# Mutating a minibinder against bacterial molybdopterin synthase

On the catalytic subunit of bacterial molybdopterin synthase, the binder covers an exposed strand bearing a tryptophan, neighboring helices with several basic residues, and a hydrophobic pocket.

Target sequence: MEEIYVQITTDEISLEDAIMRVKSPNHGAIDLFIGVVRNNHDGREVSRITYDAHEKLAKRSLADICRKAMGFWPNTRYAVLHYKGELPVGGTSIVIAASSPHRAESFESCRYVIEEIKLRAPIWKKEHYLEGKSEWLPGHSLRYDAGYATELCCGKCCGEKHG

Starting binder, 65 residues: MSEEEKEEKKELEEKFEEVKKEFMEIADKNEEISEEFIEERLKELRELAKEIKKYEGDQYYPGPF

The two are predicted to dock like this:
Amino acid sequence: MEEIYVQITTDEISLEDAIMRVKSPNHGAIDLFIGVVRNNHDGREVSRITYDAHEKLAKRSLADICRKAMGFWPNTRYAVLHYKGELPVGGTSIVIAASSPHRAESFESCRYVIEEIKLRAPIWKKEHYLEGKSEWLPGHSLRYDAGYATELCCGKCCGEKHG
Amino acid sequence: MSEEEKEEKKELEEKFEEVKKEFMEIADKNEEISEEFIEERLKELRELAKEIKKYEGDQYYPGPF
């Protein structure tokens, strides 16, 4: 189905490829969701994530989700690209593109696809943590912590506790 | 973690991998897997992941990103 492009890949995901797949002359809106590996989860420092999937089955599930979205928003196009393999912090795990004539449908359909993928896609991840790195970095948090510190050591780890 | 807790976690991790492997093997052999079968297997993996989460160390999540 031309309106739906799904890929499970061991290569770096191309945002440009996703965008090109959903362009249409009568579509004035494109929305992107980009899932990125964070350096933390539940107070633990993440070192890397391993993604696993049955490629054929995952592609079928992703495509079915997009087809259901087209039932709710008939004039839409989708691209879903998901990474398989080992991915470092900062790596892109998924790109979802949704396009529509006008912005409301692209936001709504993109959100629908995101949530359905989280619930239904047969894709698994294993989060690997750094042992012994479960505490705050003393030099940053302790120095600024009179009220609430918002600036921290490696700079932008704020997403862990302040994001 | 205690040595007992490490063994308990290891048994759960092995079960998680076994369920996942069996699911993937069935998917390789069958083109006609129902959505209900997929949902049940994902639910089983989620329950195992919740049990593993009670322990320290690596964590498992069914579902992408």

The binder's two helices lie over target Leu57 and Trp124. A short binder strand pairs with target Lys125 and Glu127, and the binder's last residue, Phe65, enters the pocket. All structures and effects here come from computational prediction, with nothing measured in a lab.

## E56R

Predicted binding is unchanged by E56R, so the starting design stays. Binder loop residue 56 only grazes target Arg44 as either glutamate or arginine, which may be why its charge matters little.

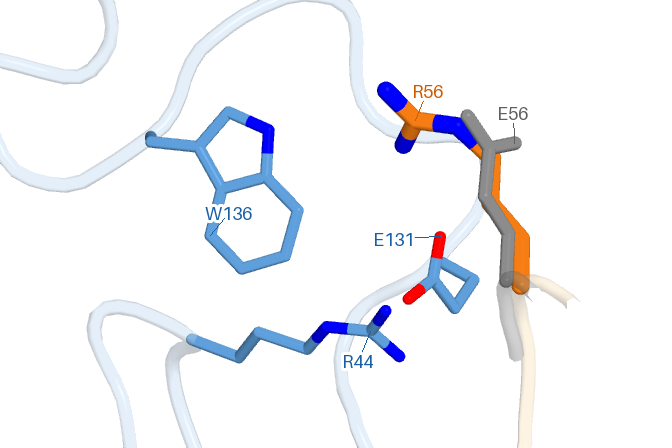
E56R near target Arg44, with the old side chain gray, the new one orange and target residues blue. Dashes in these pictures mark polar contacts in a single prediction; the text goes by what most predictions agree on, which may be fewer bonds.

## P64T

P64T leaves predicted affinity about the same and is not kept. In the binder's tail, Pro64 rests against target His82, Ile117, Lys118, Ala121 and Ile123. Threonine loses the Lys118 and Ala121 contacts, apparently at little cost.

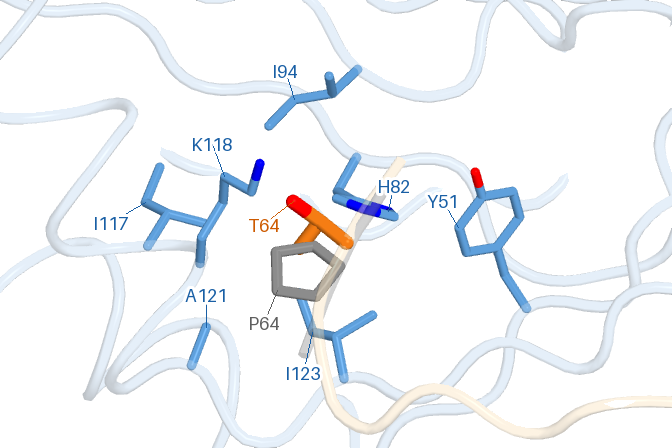
P64T among target His82, Ile117, Lys118, Ala121 and Ile123.

## Y61W

With Y61W, predicted binding holds steady, and tyrosine stays. Either ring on the binder's strand lies against target His41, Lys125 and Glu127, with backbone pairing to Lys125 intact. Tryptophan exchanges a hydrogen bond to His41 for one to Glu127, seemingly an even trade.

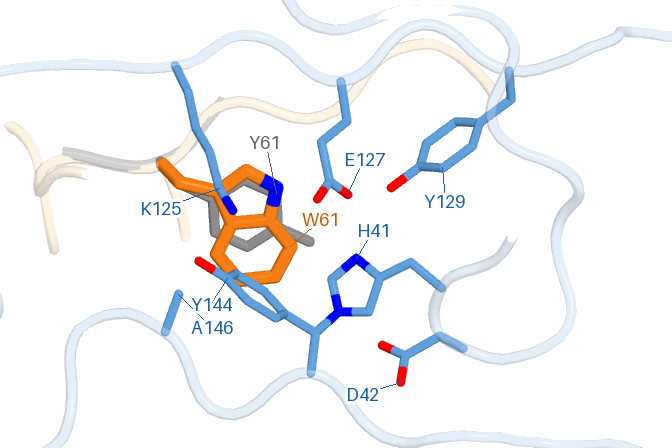
Y61W beside target His41, Lys125 and Glu127.

## I38F

Predicted affinity decreases with I38F, and the mutant is dropped. Ile38, in the binder's second helix, contacts target Leu57, while phenylalanine also reaches Ser61 and Pro122. However, binder Phe23 loses target Pro122 and binder Pro64 loses target Ile123, suggesting that the bulkier ring disturbs the fit.

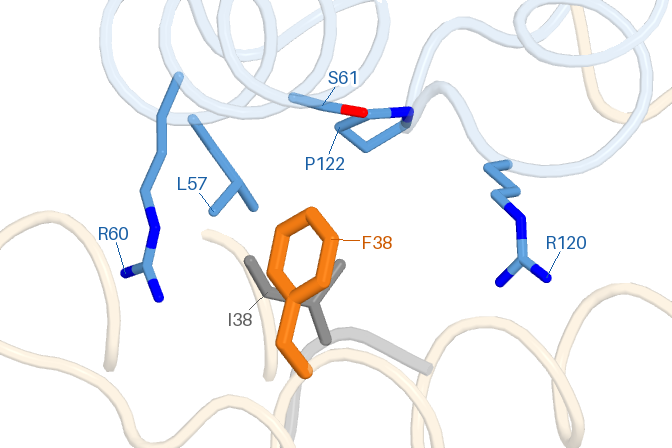
I38F near target Leu57, Ser61 and Pro122.

## E44R and L45N

Together, E44R and L45N improve predicted binding, making this the best design so far. Both sit in the binder's second helix, where residue 44 has no stable target contact before or after. At 45, a nonpolar contact with target Trp124 becomes a hydrogen bond, and binder Phe16 now also meets that tryptophan.

An indole ring carries an NH that can donate to asparagine's carbonyl oxygen. That is a plausible source of the gain, though this mutant alone cannot separate the two mutations.

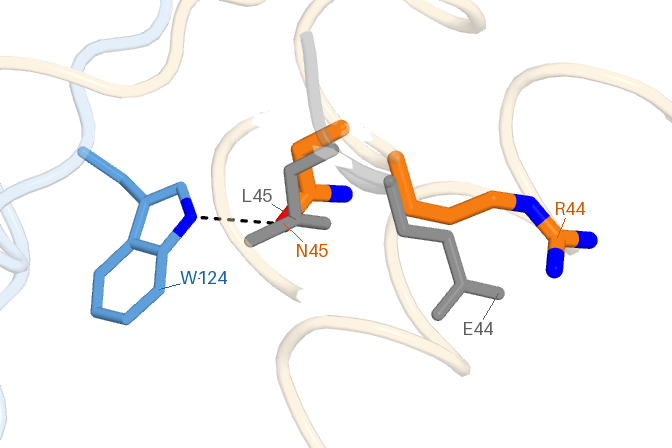
L45N and E44R with target Trp124.

## P62V

P62V greatly increases predicted affinity and is carried forward. Proline in the binder's strand only brushes target Ile123 and Trp124, and valine adds just a light touch on Ala121, so direct contacts explain little.

Valine suits strand geometry better than proline and may let the surroundings settle. Binder Asn45 gains packing against target Trp124, binder Arg46 bonds to the backbone of target Lys118, and binder Pro64 shifts from target Lys118 to Ile94. Some helix contacts with target Arg120 and Pro122 disappear.

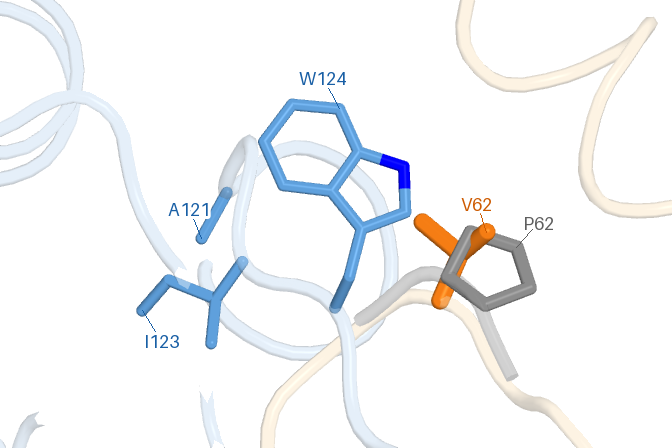
P62V beside target Ala121, Ile123 and Trp124.

## Q59W and F65L

Predicted binding is reduced by Q59W with F65L, and neither is kept. On the binder's strand, Trp59 retains glutamine's contacts with target Glu127 and Tyr129 and adds Arg44. Binder Phe65 nestles among target Phe33, Ile94, Ile114, Ile117 and Lys118. Leucine keeps only Phe33 and Ile114, though its backbone bonds to Lys125. An underfilled pocket is a likely cause, but Q59W could contribute.

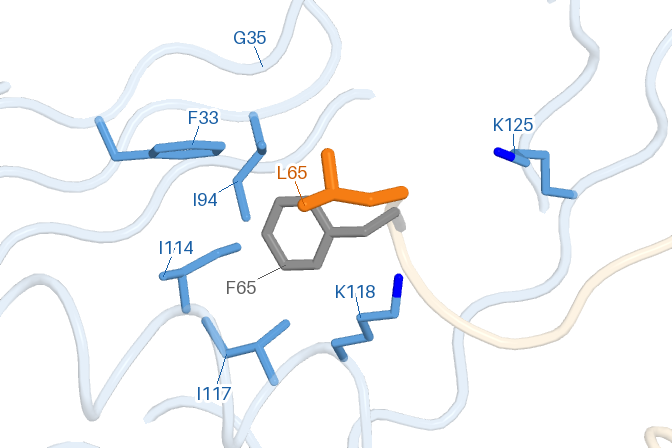
F65L among target Phe33, Ile94, Ile114, Ile117 and Lys118.

## M24K

M24K has no clear effect on predicted affinity and is set aside. Met24, in the binder's first helix, touches target Ala53, His54 and Trp124. Lysine keeps His54 and forms a salt bridge with target Asp52, perhaps offsetting the lost packing.

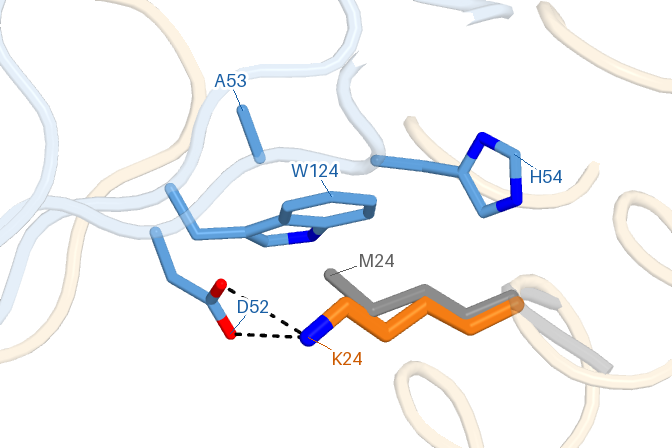
M24K near target Asp52, Ala53, His54 and Trp124.

## F23L

Predicted affinity increases with F23L, which joins the best design so far. Both side chains reach from the binder's first helix to target Leu57 and Trp124, and the mutant loses packing between binder Asn45 and target Trp124. Leucine may fit the space more comfortably, but the contacts do not explain the gain.

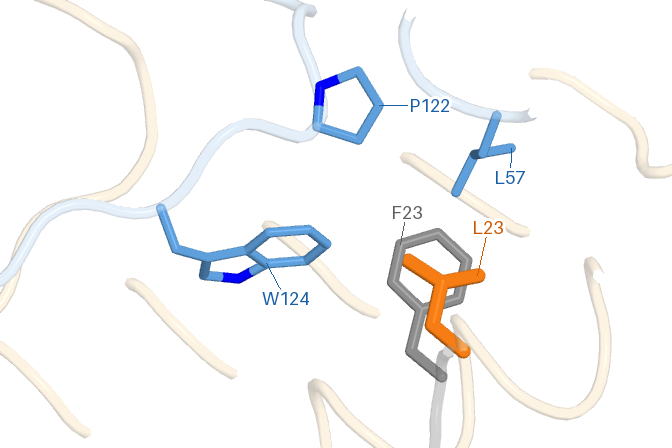
F23L beside target Leu57, Pro122 and Trp124.

## K29E

K29E leaves predicted binding unchanged and is not adopted. Neither lysine nor glutamate at this position in the binder's first helix engages the target consistently.

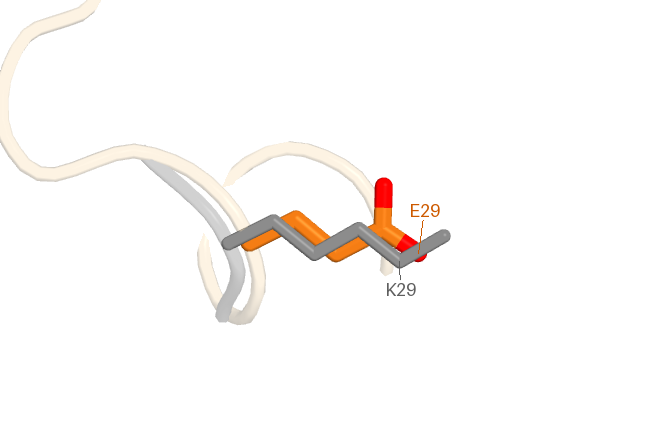
K29E, with no target residue close enough to draw.

## N45L

Reverting with N45L reduces predicted binding, so asparagine stays. Binder Leu45 lies against target Trp124 but cannot hydrogen-bond through its side chain, and new packing by binder Val62 on the same tryptophan does not compensate. Because binder Arg44 remains, this mutant isolates position 45 and supports the value of the polar contact.

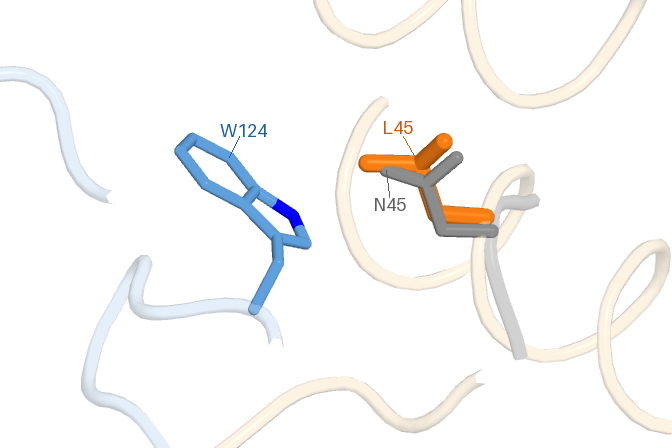
N45L next to target Trp124.

## M24K and K53A

Predicted affinity stays level when M24K is paired with K53A, and both are dropped. Binder Lys24 again trades packing on target Ala53 and Trp124 for a salt bridge to Asp52. In the binder's second helix, Lys53 only skims target Asp42 and Arg44, so alanine probably has little to lose.

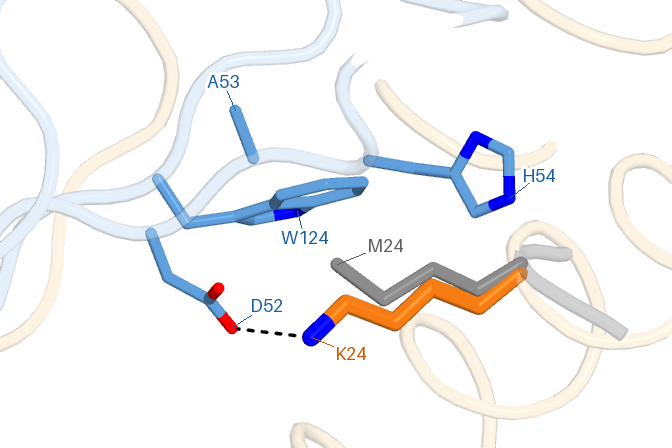
M24K from the double mutant, with target Asp52, His54 and Trp124.

## M24K alone, with Leu23 present

On its own, M24K again leaves predicted binding unchanged, and methionine stays. The same exchange of packing for a salt bridge with target Asp52 appears even whether binder residue 23 is phenylalanine or leucine.

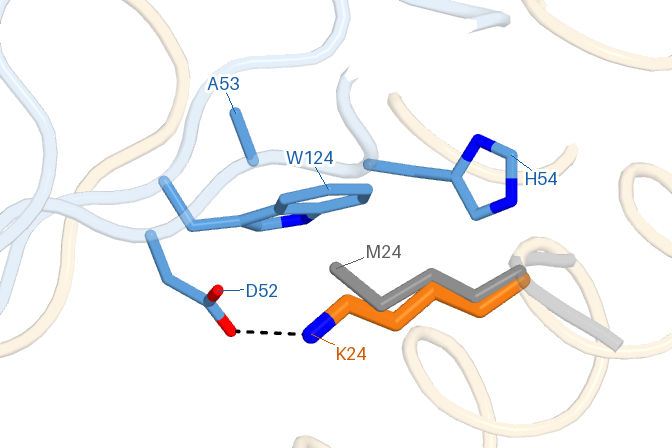
M24K with target Asp52, Ala53, His54 and Trp124.

## K10E

Predicted affinity is essentially unmoved by K10E, which is not kept. This position in the binder's first helix makes no lasting target contact with either charge. Farther away, binder Lys53 gains a salt bridge to target Asp42, and target Arg44 swaps a hydrogen bond with binder Gly57 for packing with Gln59.

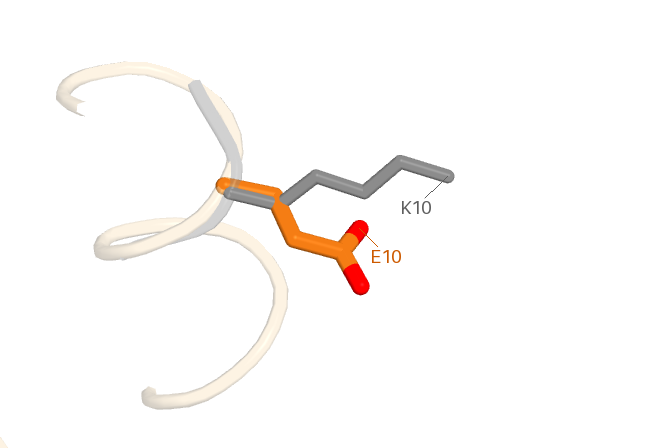
K10E, with no target residue near enough to show.

## M24K and I38V

Combining M24K with I38V leaves predicted binding about the same, so neither is retained. Binder Lys24 forms its usual salt bridge with target Asp52. Binder Val38 only grazes target Leu57 and Pro122, where isoleucine sits against Leu57. In this pairing at least, position 38 seems to tolerate shrinking better than it does phenylalanine's bulk.

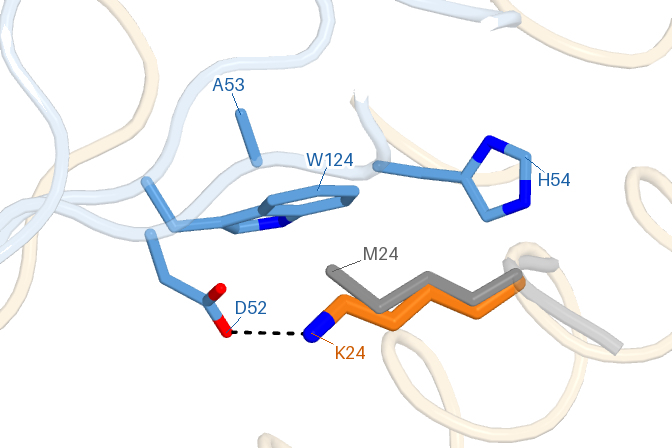
M24K from the mutant also carrying I38V, near target Asp52 and His54.

## E39R and D58G

Predicted affinity decreases sharply with E39R and D58G, and the mutant is discarded. Glu39, in the binder's second helix, forms a salt bridge with target Arg120, whereas arginine puts like charges together. Binder loop residue Asp58 makes a salt bridge to target Lys126 and a hydrogen bond to His128. Glycine loses both and merely brushes target Tyr129. Either mutation could be costly, and their shares cannot be separated.

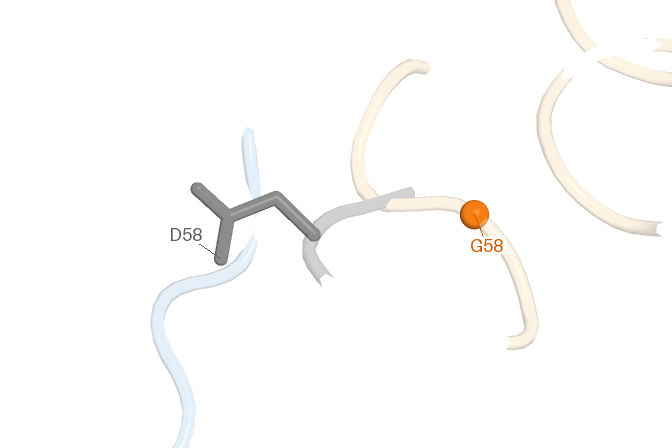
D58G, with the old binder laid onto the new pose and no target residue close enough to draw.

## The final design

The overall best design carries F23L, E44R, L45N and P62V. Its predicted binding is greatly improved over the start, and its interface is modelled with confidence.

Final sequence: MSEEEKEEKKELEEKFEEVKKELMEIADKNEEISEEFIEERLKRNRELAKEIKKYEGDQYYVGPF

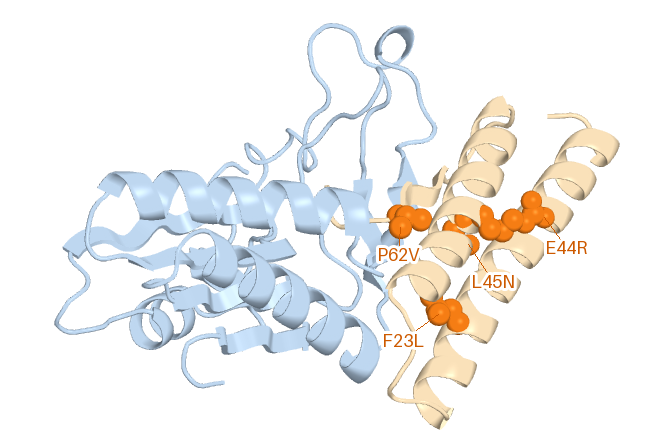
The final complex, with the target pale blue, the binder pale orange and side chains that differ from the start as orange spheres.

## What this target wants from a binder

The predictions favor medium-sized aliphatic side chains over target Leu57 and Trp124, supplied by binder Leu23, Ile38 and Leu42, with Asn45 as a hydrogen-bond partner for the tryptophan. Along the target's exposed strand, they favor backbone pairing and valine over proline at binder position 62. Binder position 61 accepts tyrosine or tryptophan, and 24 accepts methionine or lysine.

Less certainly, because the evidence comes from double mutants, they favor a pocket-filling phenylalanine at binder position 65 and acidic residues at 39 and 58, facing target Arg120 and Lys126. The binder changes to avoid are phenylalanine at 38, leucine at 45, and probably a smaller residue at 65 or the loss of those acids. Charge reversals at binder positions 10, 29 and 56 offer no predicted gain.